Antibody Fv designs against a bacterial carrier domain-containing protein

The target is a bacterial carrier domain-containing protein: MHANKDEIFHELKKVMHELFEIDPNTIQLDSNLYDALDLDSIDAVDLIAHLQTLTGRKFNPEEFKSVRLVSDVIDVIYNELNK

The starting Fv, with heavy and light chains each numbered sequentially, is: VH: EVQLQQSGPELVKPGASVKMSCKASGYTFTDDRFHWVKQKPGQGLEWIGYIYPTSGNTKYNEKFKGKATLTSDKSSSTAYMELSSLTSEDSAVYYCARDSVKIYWGQGTLVTVSA VL: DIVMTQSPATLSVTPGDRVSLSCRASQSKNVVIHWYRQKSHESPRLLIKYTSTLESGIPSRFSGSGSGSDFTLSINSVEPEDVGVYYCQNFFSGPNTFGSGTKLEIK

In silico complex, binder last:
């Protein structure tokens, strides 16, 4: 049994609010992390670390290399939980 | 600050249905889900399910499928739970909780099922 | 479905004691938990989120740990105000099932 994508999205919005003070109401699946949400490479490291706490799983930073959209983050998490 | 106000206590007969409400106020993040939790007198907490008020999407504990029906009205920031075919086993306090950036709890609605 | 088993059912302590409350999940994959305290006649209050993260406003004497199927809530010096029933809850993956609770009381 694992979280569905809606549940992951809900938790991701909370994490982004806590870490980066982003208004959760402004976060969309097609939001670009860097262009629209203004994250940098240091922010990405912080995000990955908190996603590990959220899920109890470890993520390889390589899995995030091609991530650009909020939906890409959700897909990485979802795929990890299905392993 | 988010506040959750639940509807008042209900005294109902076996076989009837009851619908209770949970109104959120002081709130700007409308996409958070409402959870419902049962607590029989002197007993522990049982998770019933949740609803996302924007989409209407729900998830239920298998134990409560067919017993509980969750709905919401996003224009009034209110979630509802209907319990059907009531028995004495349904006598409990029912909490709503909103899973937002923090978890907010209502004060509970007491349902008493009595012949 | 996931079952959350808490032990002990009741724990009687003296103020100042260090205590540990146990929560075991029926599976070890994808389990992340929240801890709540419920005082008499009150709604539950979140203490620890995501297994080990202290909720803001909760005293630092509370801590959470664990992974897989085994989780612990620790109170490093119990105060009289800590009386209540403590619940773990499976969060994030699967049904958000609560444990049966541990009642903490003062001798």
């Amino acid at each position: 049994m694992h979280a569905n994508k809606d549940e992951i999205f809900h938790e991701l919005k909370k994490v982004m609010h806590e870490l980066f003070e982003i208004d959760p109401n402004t976060i969309q699946l097609d939001s670009n992390l860097y262009d629209a949400l203004d994250l940098d490479s240091i922010d990405a490291v912080d995000l990955i670390a908190h996603l590990q706490t959220l899920t109890g799983r470890k993520f390889n930073p390589e899995e995030f290399k091609s991530v650009r959209l909020v939906s890409d983050v959700i897909d990485v998490i979802y795929n990890e939980l299905n392993k | 600050e988010v506040q959750l106000q639940q509807s008042g206590p209900e005294l109902v007969k076996p076989g009837a249905s009851v619908k209770m409400s949970c109104k959120a106020s002081g709130y700007t993040f409308t996409d958070d889900r409402f959870h419902w939790v049962k607590q029989k007198p002197g007993q522990g907490l049982e998770w019933i399910g949740y609803i996302y008020p924007t989409s209407g999407n729900t998830k239920y504990n298998e134990k409560f499928k067919g017993k509980a029906t969750l709905t919401s009205d996003k224009s009034s920031s209110t979630a509802y739970m209907e319990l059907s075919s009531l028995t004495s086993e349904d006598s409990a306090v029912y909490y709503c909780a909103r899973d937002s950036v923090k978890i907010y709890w209502g004060q509970g609605t007491l349902v008493t099922v009595s012949a | 479905d996931i079952v959350m088993t808490q032990s002990p059912a009741t724990l009687s302590v003296t103020p100042g004691d260090r205590v540990s409350l146990s929560c075991r999940a029926s599976q070890s994959k994808n389990v992340v938990i929240h801890w709540y305290r419920q005082k008499s006649h009150e709604s539950p209050r979140l203490l620890i989120k995501y297994t080990s993260t202290l909720e803001s406003g909760i005293p630092s004497r509370f801590s959470g740990s664990g992974s897989g199927s085994d989780f612990t809530l620790s109170i490093n010096s119990v105060e009289p105000e800590d009386v209540g029933v403590y619940y773990c809850q499976n969060f994030f993956s699967g049904p958000n099932t609560f444990g049966s609770g541990t009642k903490l009381e003062i001798k």

All structures and outcomes here are computed, and none is confirmed by experiment.

Design 1. With heavy Ser100Pro, predicted binding gets much worse than in the starting baseline. Ser100, in CDR-H3, hydrogen-bonds through its backbone to target Lys14, whereas the variant cannot be placed reliably. Proline lacks an amide hydrogen and restricts the backbone, so it may distort this short loop.

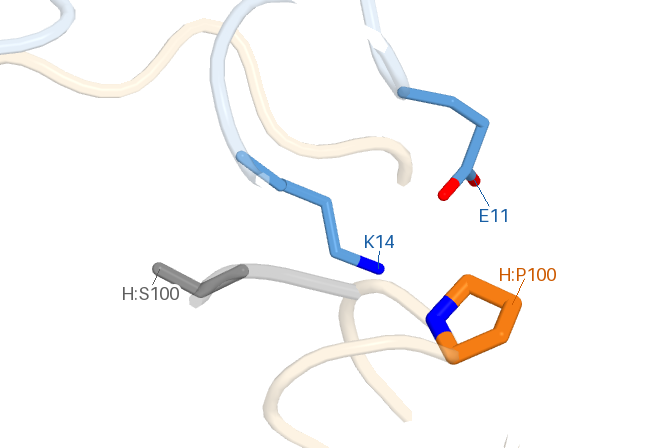
Heavy Ser100Pro is overlaid on the earlier pose near target Glu11 and Lys14, with the old side chain gray, the new one orange and target residues blue. Each close-up shows one of several predicted models, with close polar atoms joined by dashes; some don't hold up in repeat predictions, and the text doesn't count them.

Design 2. The binder with heavy Asn57Gly + Val101Leu is predicted to underperform the baseline. Glycine gives up the CDR-H2 hydrogen bond to target Asp6, while Leu101 rests against target His17 as valine does. Light Ser93 also loses its contacts with target His2 and Ala3. The missing Asp6 bond is a plausible cause, though the changes are not separated.

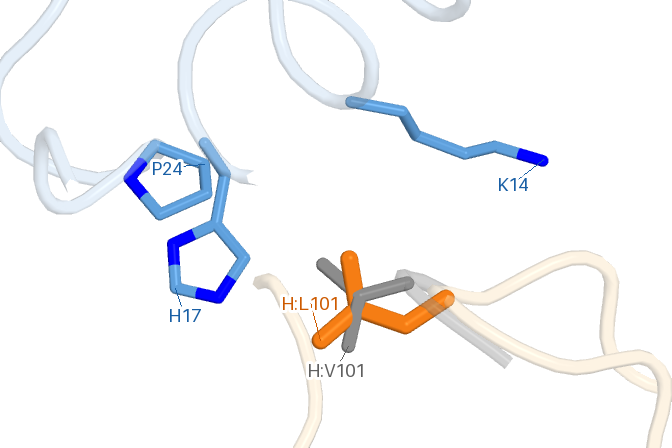
Heavy Val101Leu is shown with target Lys14, His17 and Pro24.

Design 3. The heavy Asp99Trp + light Pro95Gly variant is expected to bind far less avidly than the baseline. Asp99, although close to the like-charged target Glu11, makes a salt bridge to target Lys14 and a backbone hydrogen bond to His10. Pro95 only grazes target Met1. No dependable pose emerges, perhaps because tryptophan replaces a charge with bulk, or because glycine loosens CDR-L3.

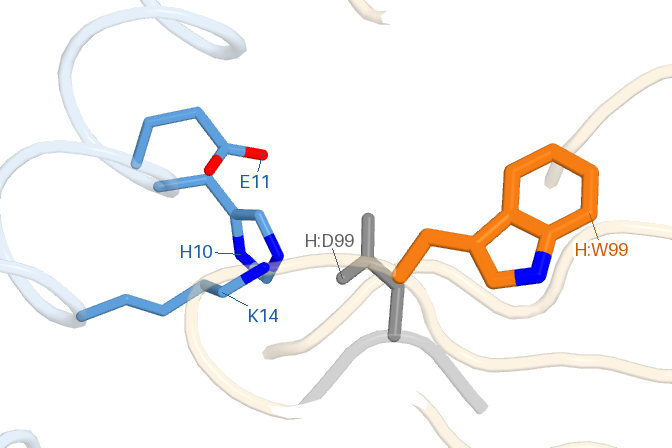
Heavy Asp99Trp is overlaid on the earlier pose near target His10, Glu11 and Lys14.

Design 4. Light Ser93Arg + Gly94Glu is predicted to be strongly affinity-reducing. In CDR-L3, Ser93 lies against target His2 and hydrogen-bonds to the Ala3 backbone, while Gly94 skims Met1 and His2. The variant's placement is uncertain. Two long, charged side chains may be hard to fit beside the target's N-terminus.

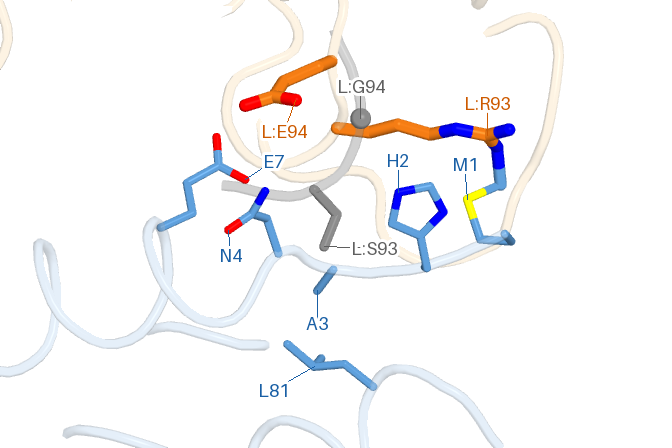
Light Ser93Arg + Gly94Glu is shown with target Met1, His2, Ala3, Asn4, Glu7 and Leu81.

Design 5. With heavy Arg33Ile, modelled binding gets better. This CDR-H1 position keeps its packing on target His10 but gives up a salt bridge to Glu11. Heavy Asp31 gains packing on His10 and heavy Asp99 a hydrogen bond to it, while heavy Tyr52 loses its His10 contact and light Ser93 its hold on the N-terminus. A compact hydrophobic residue may let its neighbors settle around the histidine. This design becomes the baseline.

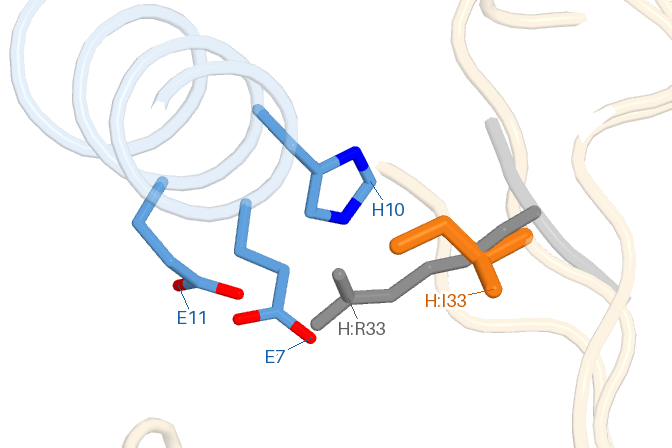
Heavy Arg33Ile is shown with target Glu7, His10 and Glu11.

Design 6. The binder with heavy Thr30Ala + Val101Leu is predicted to match the baseline. Alanine keeps the backbone hydrogen bond to target Asn25 but loses threonine's other bond and packing there. Leu101 again meets target His17. Leucine thus appears tolerable, which points tentatively to Asn57Gly as the liability in design 2. Neither change is kept.

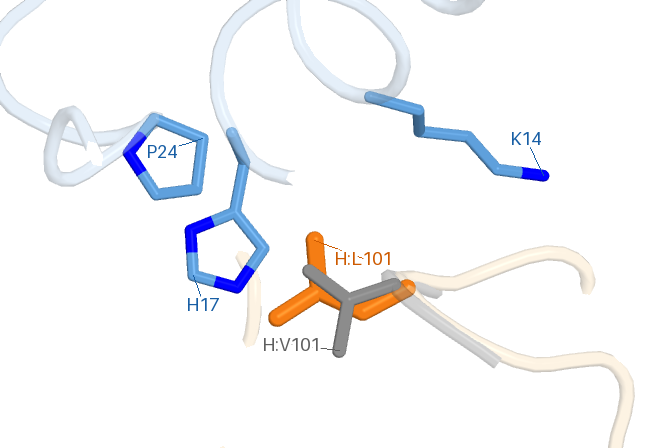
Heavy Val101Leu is shown beside target Lys14, His17 and Pro24.

Design 7. The heavy Tyr52Phe + light Phe92Leu variant is predicted to bind more avidly than the baseline. Without the hydroxyl, heavy 52 loses hydrogen bonds to the backbone of target Asp6 and Glu7, but its packing extends from Asp6 to Glu7 and His10. Leu92 keeps target Thr55 and Leu81 while releasing Ala3, Ile8 and Glu11, and light Val32 gains target Leu54. Heavy Ser100 loses its bond to target Lys14. Better nonpolar fit may explain the gain, though neither change can be credited alone. Both enter the baseline.

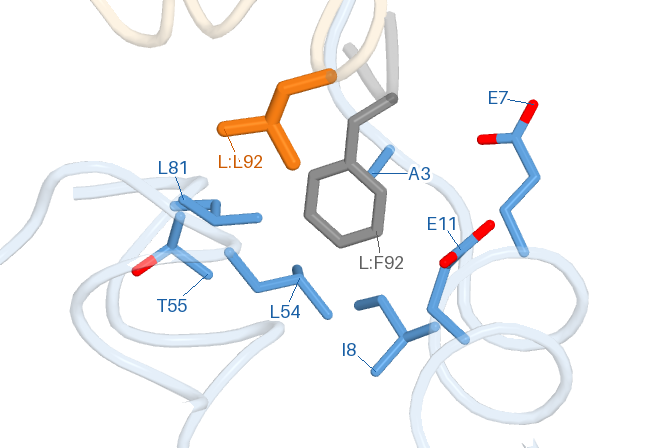
Light Phe92Leu is shown with target Ala3, Glu7, Ile8, Glu11, Leu54, Thr55 and Leu81.

Design 8. Light Asn30Trp is affinity-reducing in the prediction. Asn30, in CDR-L1, hydrogen-bonds to target Arg57 and the Leu81 backbone, whereas tryptophan only brushes Gly56 and Arg57. Light Leu92 also loses target Thr55, and heavy Phe52 loses Glu7. The large ring seems to find no packing that repays these losses.

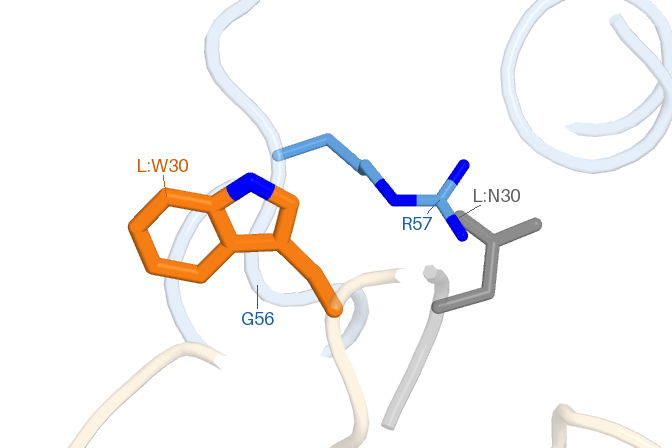
Light Asn30Trp is shown with target Gly56 and Arg57, the old binder overlaid on the new pose.

Design 9. With light Leu92Phe + Ser93Leu, predicted binding gets much worse. The restored phenylalanine still contacts target Thr55 and Leu81, and Leu93 reaches Ala3, Ile8, Glu11 and Leu81, where serine only skims the N-terminus. However, light Lys29 and Asn30 lose their bonds to the backbone of target Lys83 and Leu81. Two bulky neighbors may shift CDR-L1 away from the target's C-terminus.

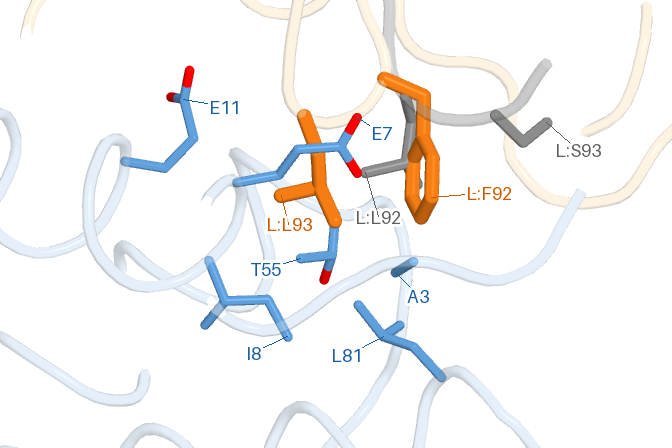
Light Leu92Phe + Ser93Leu is shown with target Ala3, Glu7, Ile8, Glu11, Thr55 and Leu81, the old binder overlaid on the new pose.

Design 10. The binder with light Leu92Asn is expected to underperform the baseline. Asparagine trades packing on target Thr55 and Leu81 for a hydrogen bond to the Thr55 backbone. Light Val32 and Tyr50 also lose target Leu54 and Thr53, respectively. Since the two side chains are similar in size, this patch appears to prefer a nonpolar one.

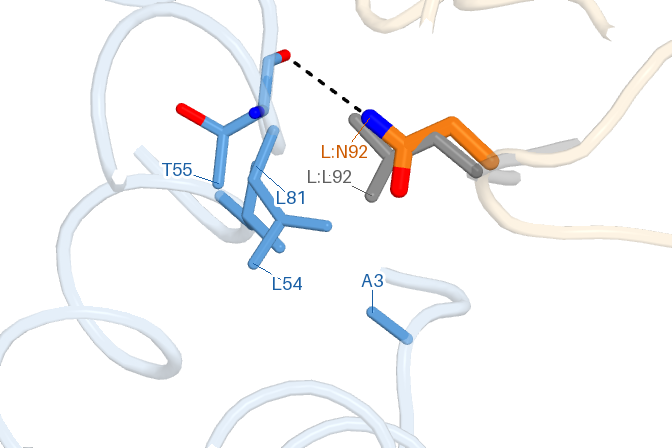
Light Leu92Asn is shown with target Ala3, Leu54, Thr55 and Leu81.

Design 11. The heavy Phe52Ala + light Gly94Tyr variant is predicted to bind less avidly than the baseline. Alanine cannot reach the target Asp6, Glu7 and His10 surface that phenylalanine covers. Tyr94 adds packing and a hydrogen bond at Glu7, where glycine only grazes His2. Losing the heavy-chain ring probably outweighs that gain, although tyrosine may carry its own cost.

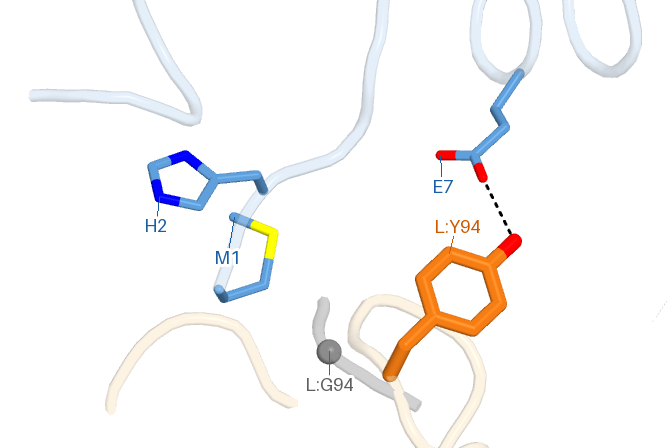
Light Gly94Tyr is shown with target Met1, His2 and Glu7.

Design 12. Light Tyr50Arg + Ser93Gln is predicted to be affinity-neutral. In CDR-L2, arginine exchanges a hydrogen bond to target Glu11 and packing on Leu54 for a salt bridge to Glu18 and a hydrogen bond to Thr53. Gln93 packs against target Leu81 and bonds to its backbone, while light Lys29 and Asn30 lose their hydrogen bonds. Gains and losses seem to cancel, and the baseline stands.

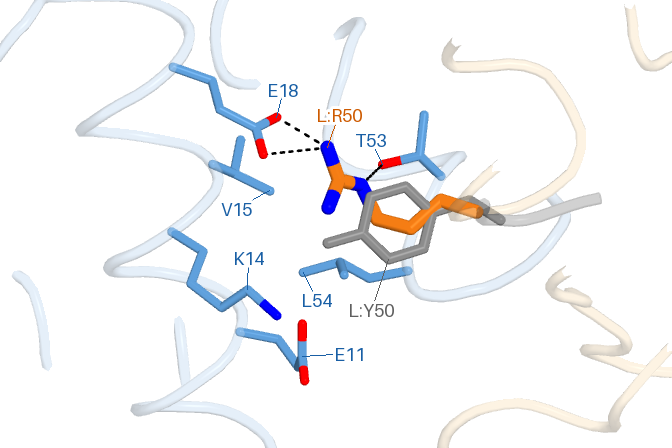
Light Tyr50Arg is shown with target Glu11, Lys14, Val15, Glu18, Thr53 and Leu54.

Design 13. With light Lys49Tyr, modelled binding stays about where it is. This framework position swaps a salt bridge to target Glu18 for a hydrogen bond and packing on the same residue. A positive charge appears optional here, and lysine stays.

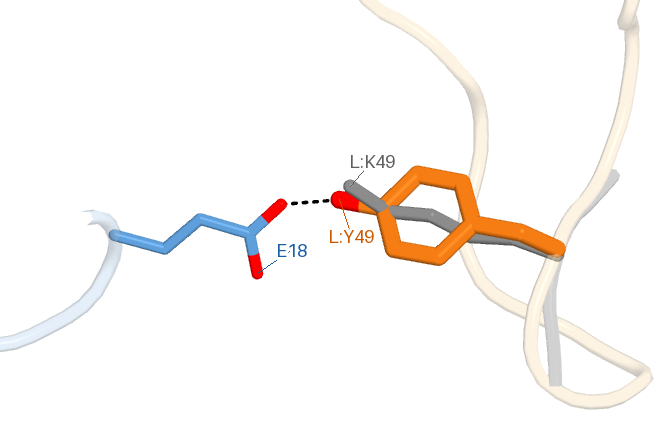
Light Lys49Tyr is shown with target Glu18.

Design 14. The binder with light Ser93Thr is predicted to match the baseline. Threonine rests on target Ala3, where serine has only glancing contact with Met1, His2 and Ala3. The extra methyl group evidently fits but adds little, and is not kept.

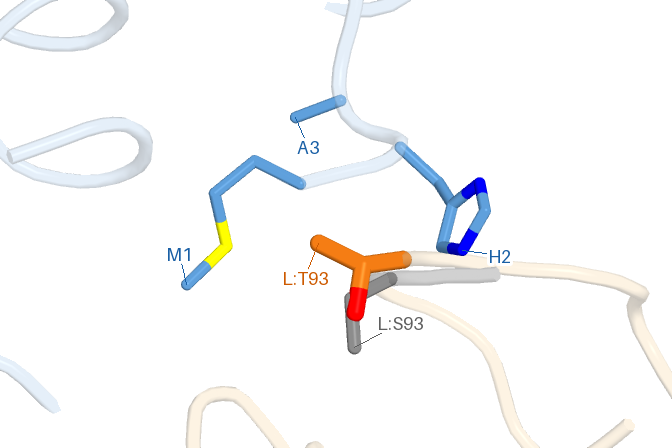
Light Ser93Thr is shown with target Met1, His2 and Ala3.

Design 15. The heavy Tyr27Thr variant is expected to bind about as well as the baseline. Tyr27 sits at the rim in CDR-H1, just reaching target Asp23, Pro24 and Asn25, and threonine makes no lasting contact. The ring seems to contribute little, though the baseline retains it.

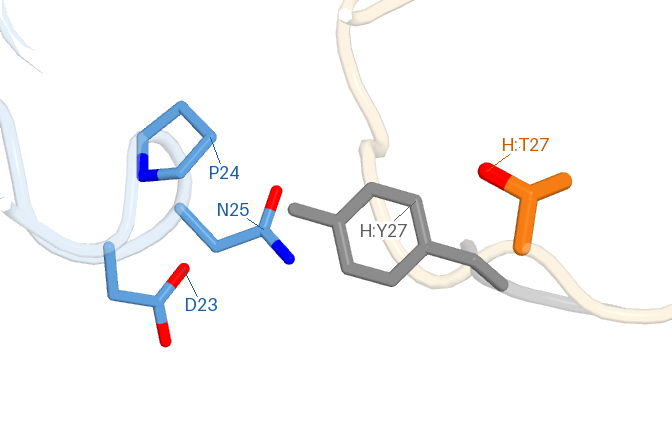
Heavy Tyr27Thr is shown with target Asp23, Pro24 and Asn25.

Design 16. Light Asn30Arg is affinity-neutral in the prediction and is not adopted. Arginine keeps the hydrogen bond to the target Leu81 backbone, but replaces the bond to Arg57 with a nearby like charge. Set against design 8, this suggests that the Leu81 bond matters more, and that a flexible side chain can tolerate the repulsion.

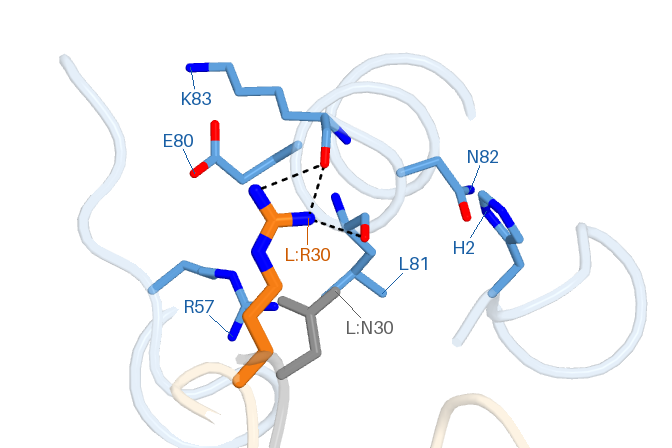
Light Asn30Arg is shown with target His2, Arg57, Glu80, Leu81, Asn82 and Lys83.

The best overall is design 7, carrying heavy Arg33Ile + Tyr52Phe and light Phe92Leu. It has a confidently modelled interface and is predicted to bind far better than the start. Its sequence is: VH: EVQLQQSGPELVKPGASVKMSCKASGYTFTDDIFHWVKQKPGQGLEWIGYIFPTSGNTKYNEKFKGKATLTSDKSSSTAYMELSSLTSEDSAVYYCARDSVKIYWGQGTLVTVSA VL: DIVMTQSPATLSVTPGDRVSLSCRASQSKNVVIHWYRQKSHESPRLLIKYTSTLESGIPSRFSGSGSGSDFTLSINSVEPEDVGVYYCQNFLSGPNTFGSGTKLEIK

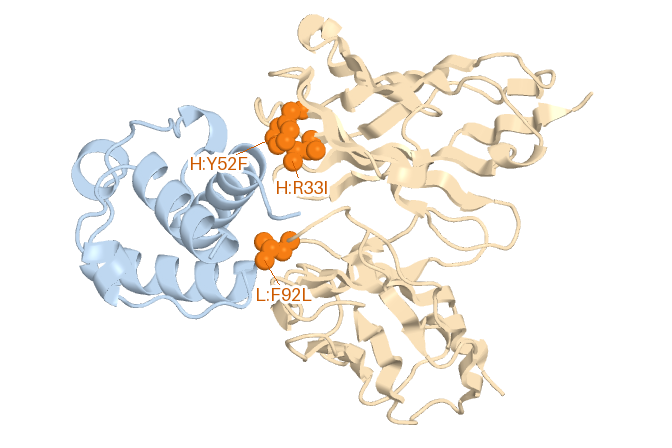
The final complex is shown with the target pale blue, the binder pale orange and the changed side chains as orange spheres.

On the heavy chain, the predictions favor nonpolar packing around target His10, with isoleucine at 33 and, on evidence from paired changes, phenylalanine at 52. The favored design surrounds these with polar contacts: heavy Asp31 to target Lys13, Asp99 to Lys14, Asn57 to Asp6, and Tyr50 and Lys59 to Glu7. Of these, only 57 and 99 are varied, and neither alone.

On the light chain, the predictions favor leucine at 92 against target Thr55 and Leu81, and a hydrogen-bond donor at 30 that reaches the Leu81 backbone. Heavy 27, 30 and 101 and light 49 and 50 show some latitude, while serine or threonine suffices at light 93. The predictions disfavor proline at heavy 100, tryptophan at light 30 and asparagine at light 92. They also argue against bulky or charged pairs across light 92 to 94, and against combinations that strip the side chain from heavy 52 or 57 or put tryptophan at heavy 99.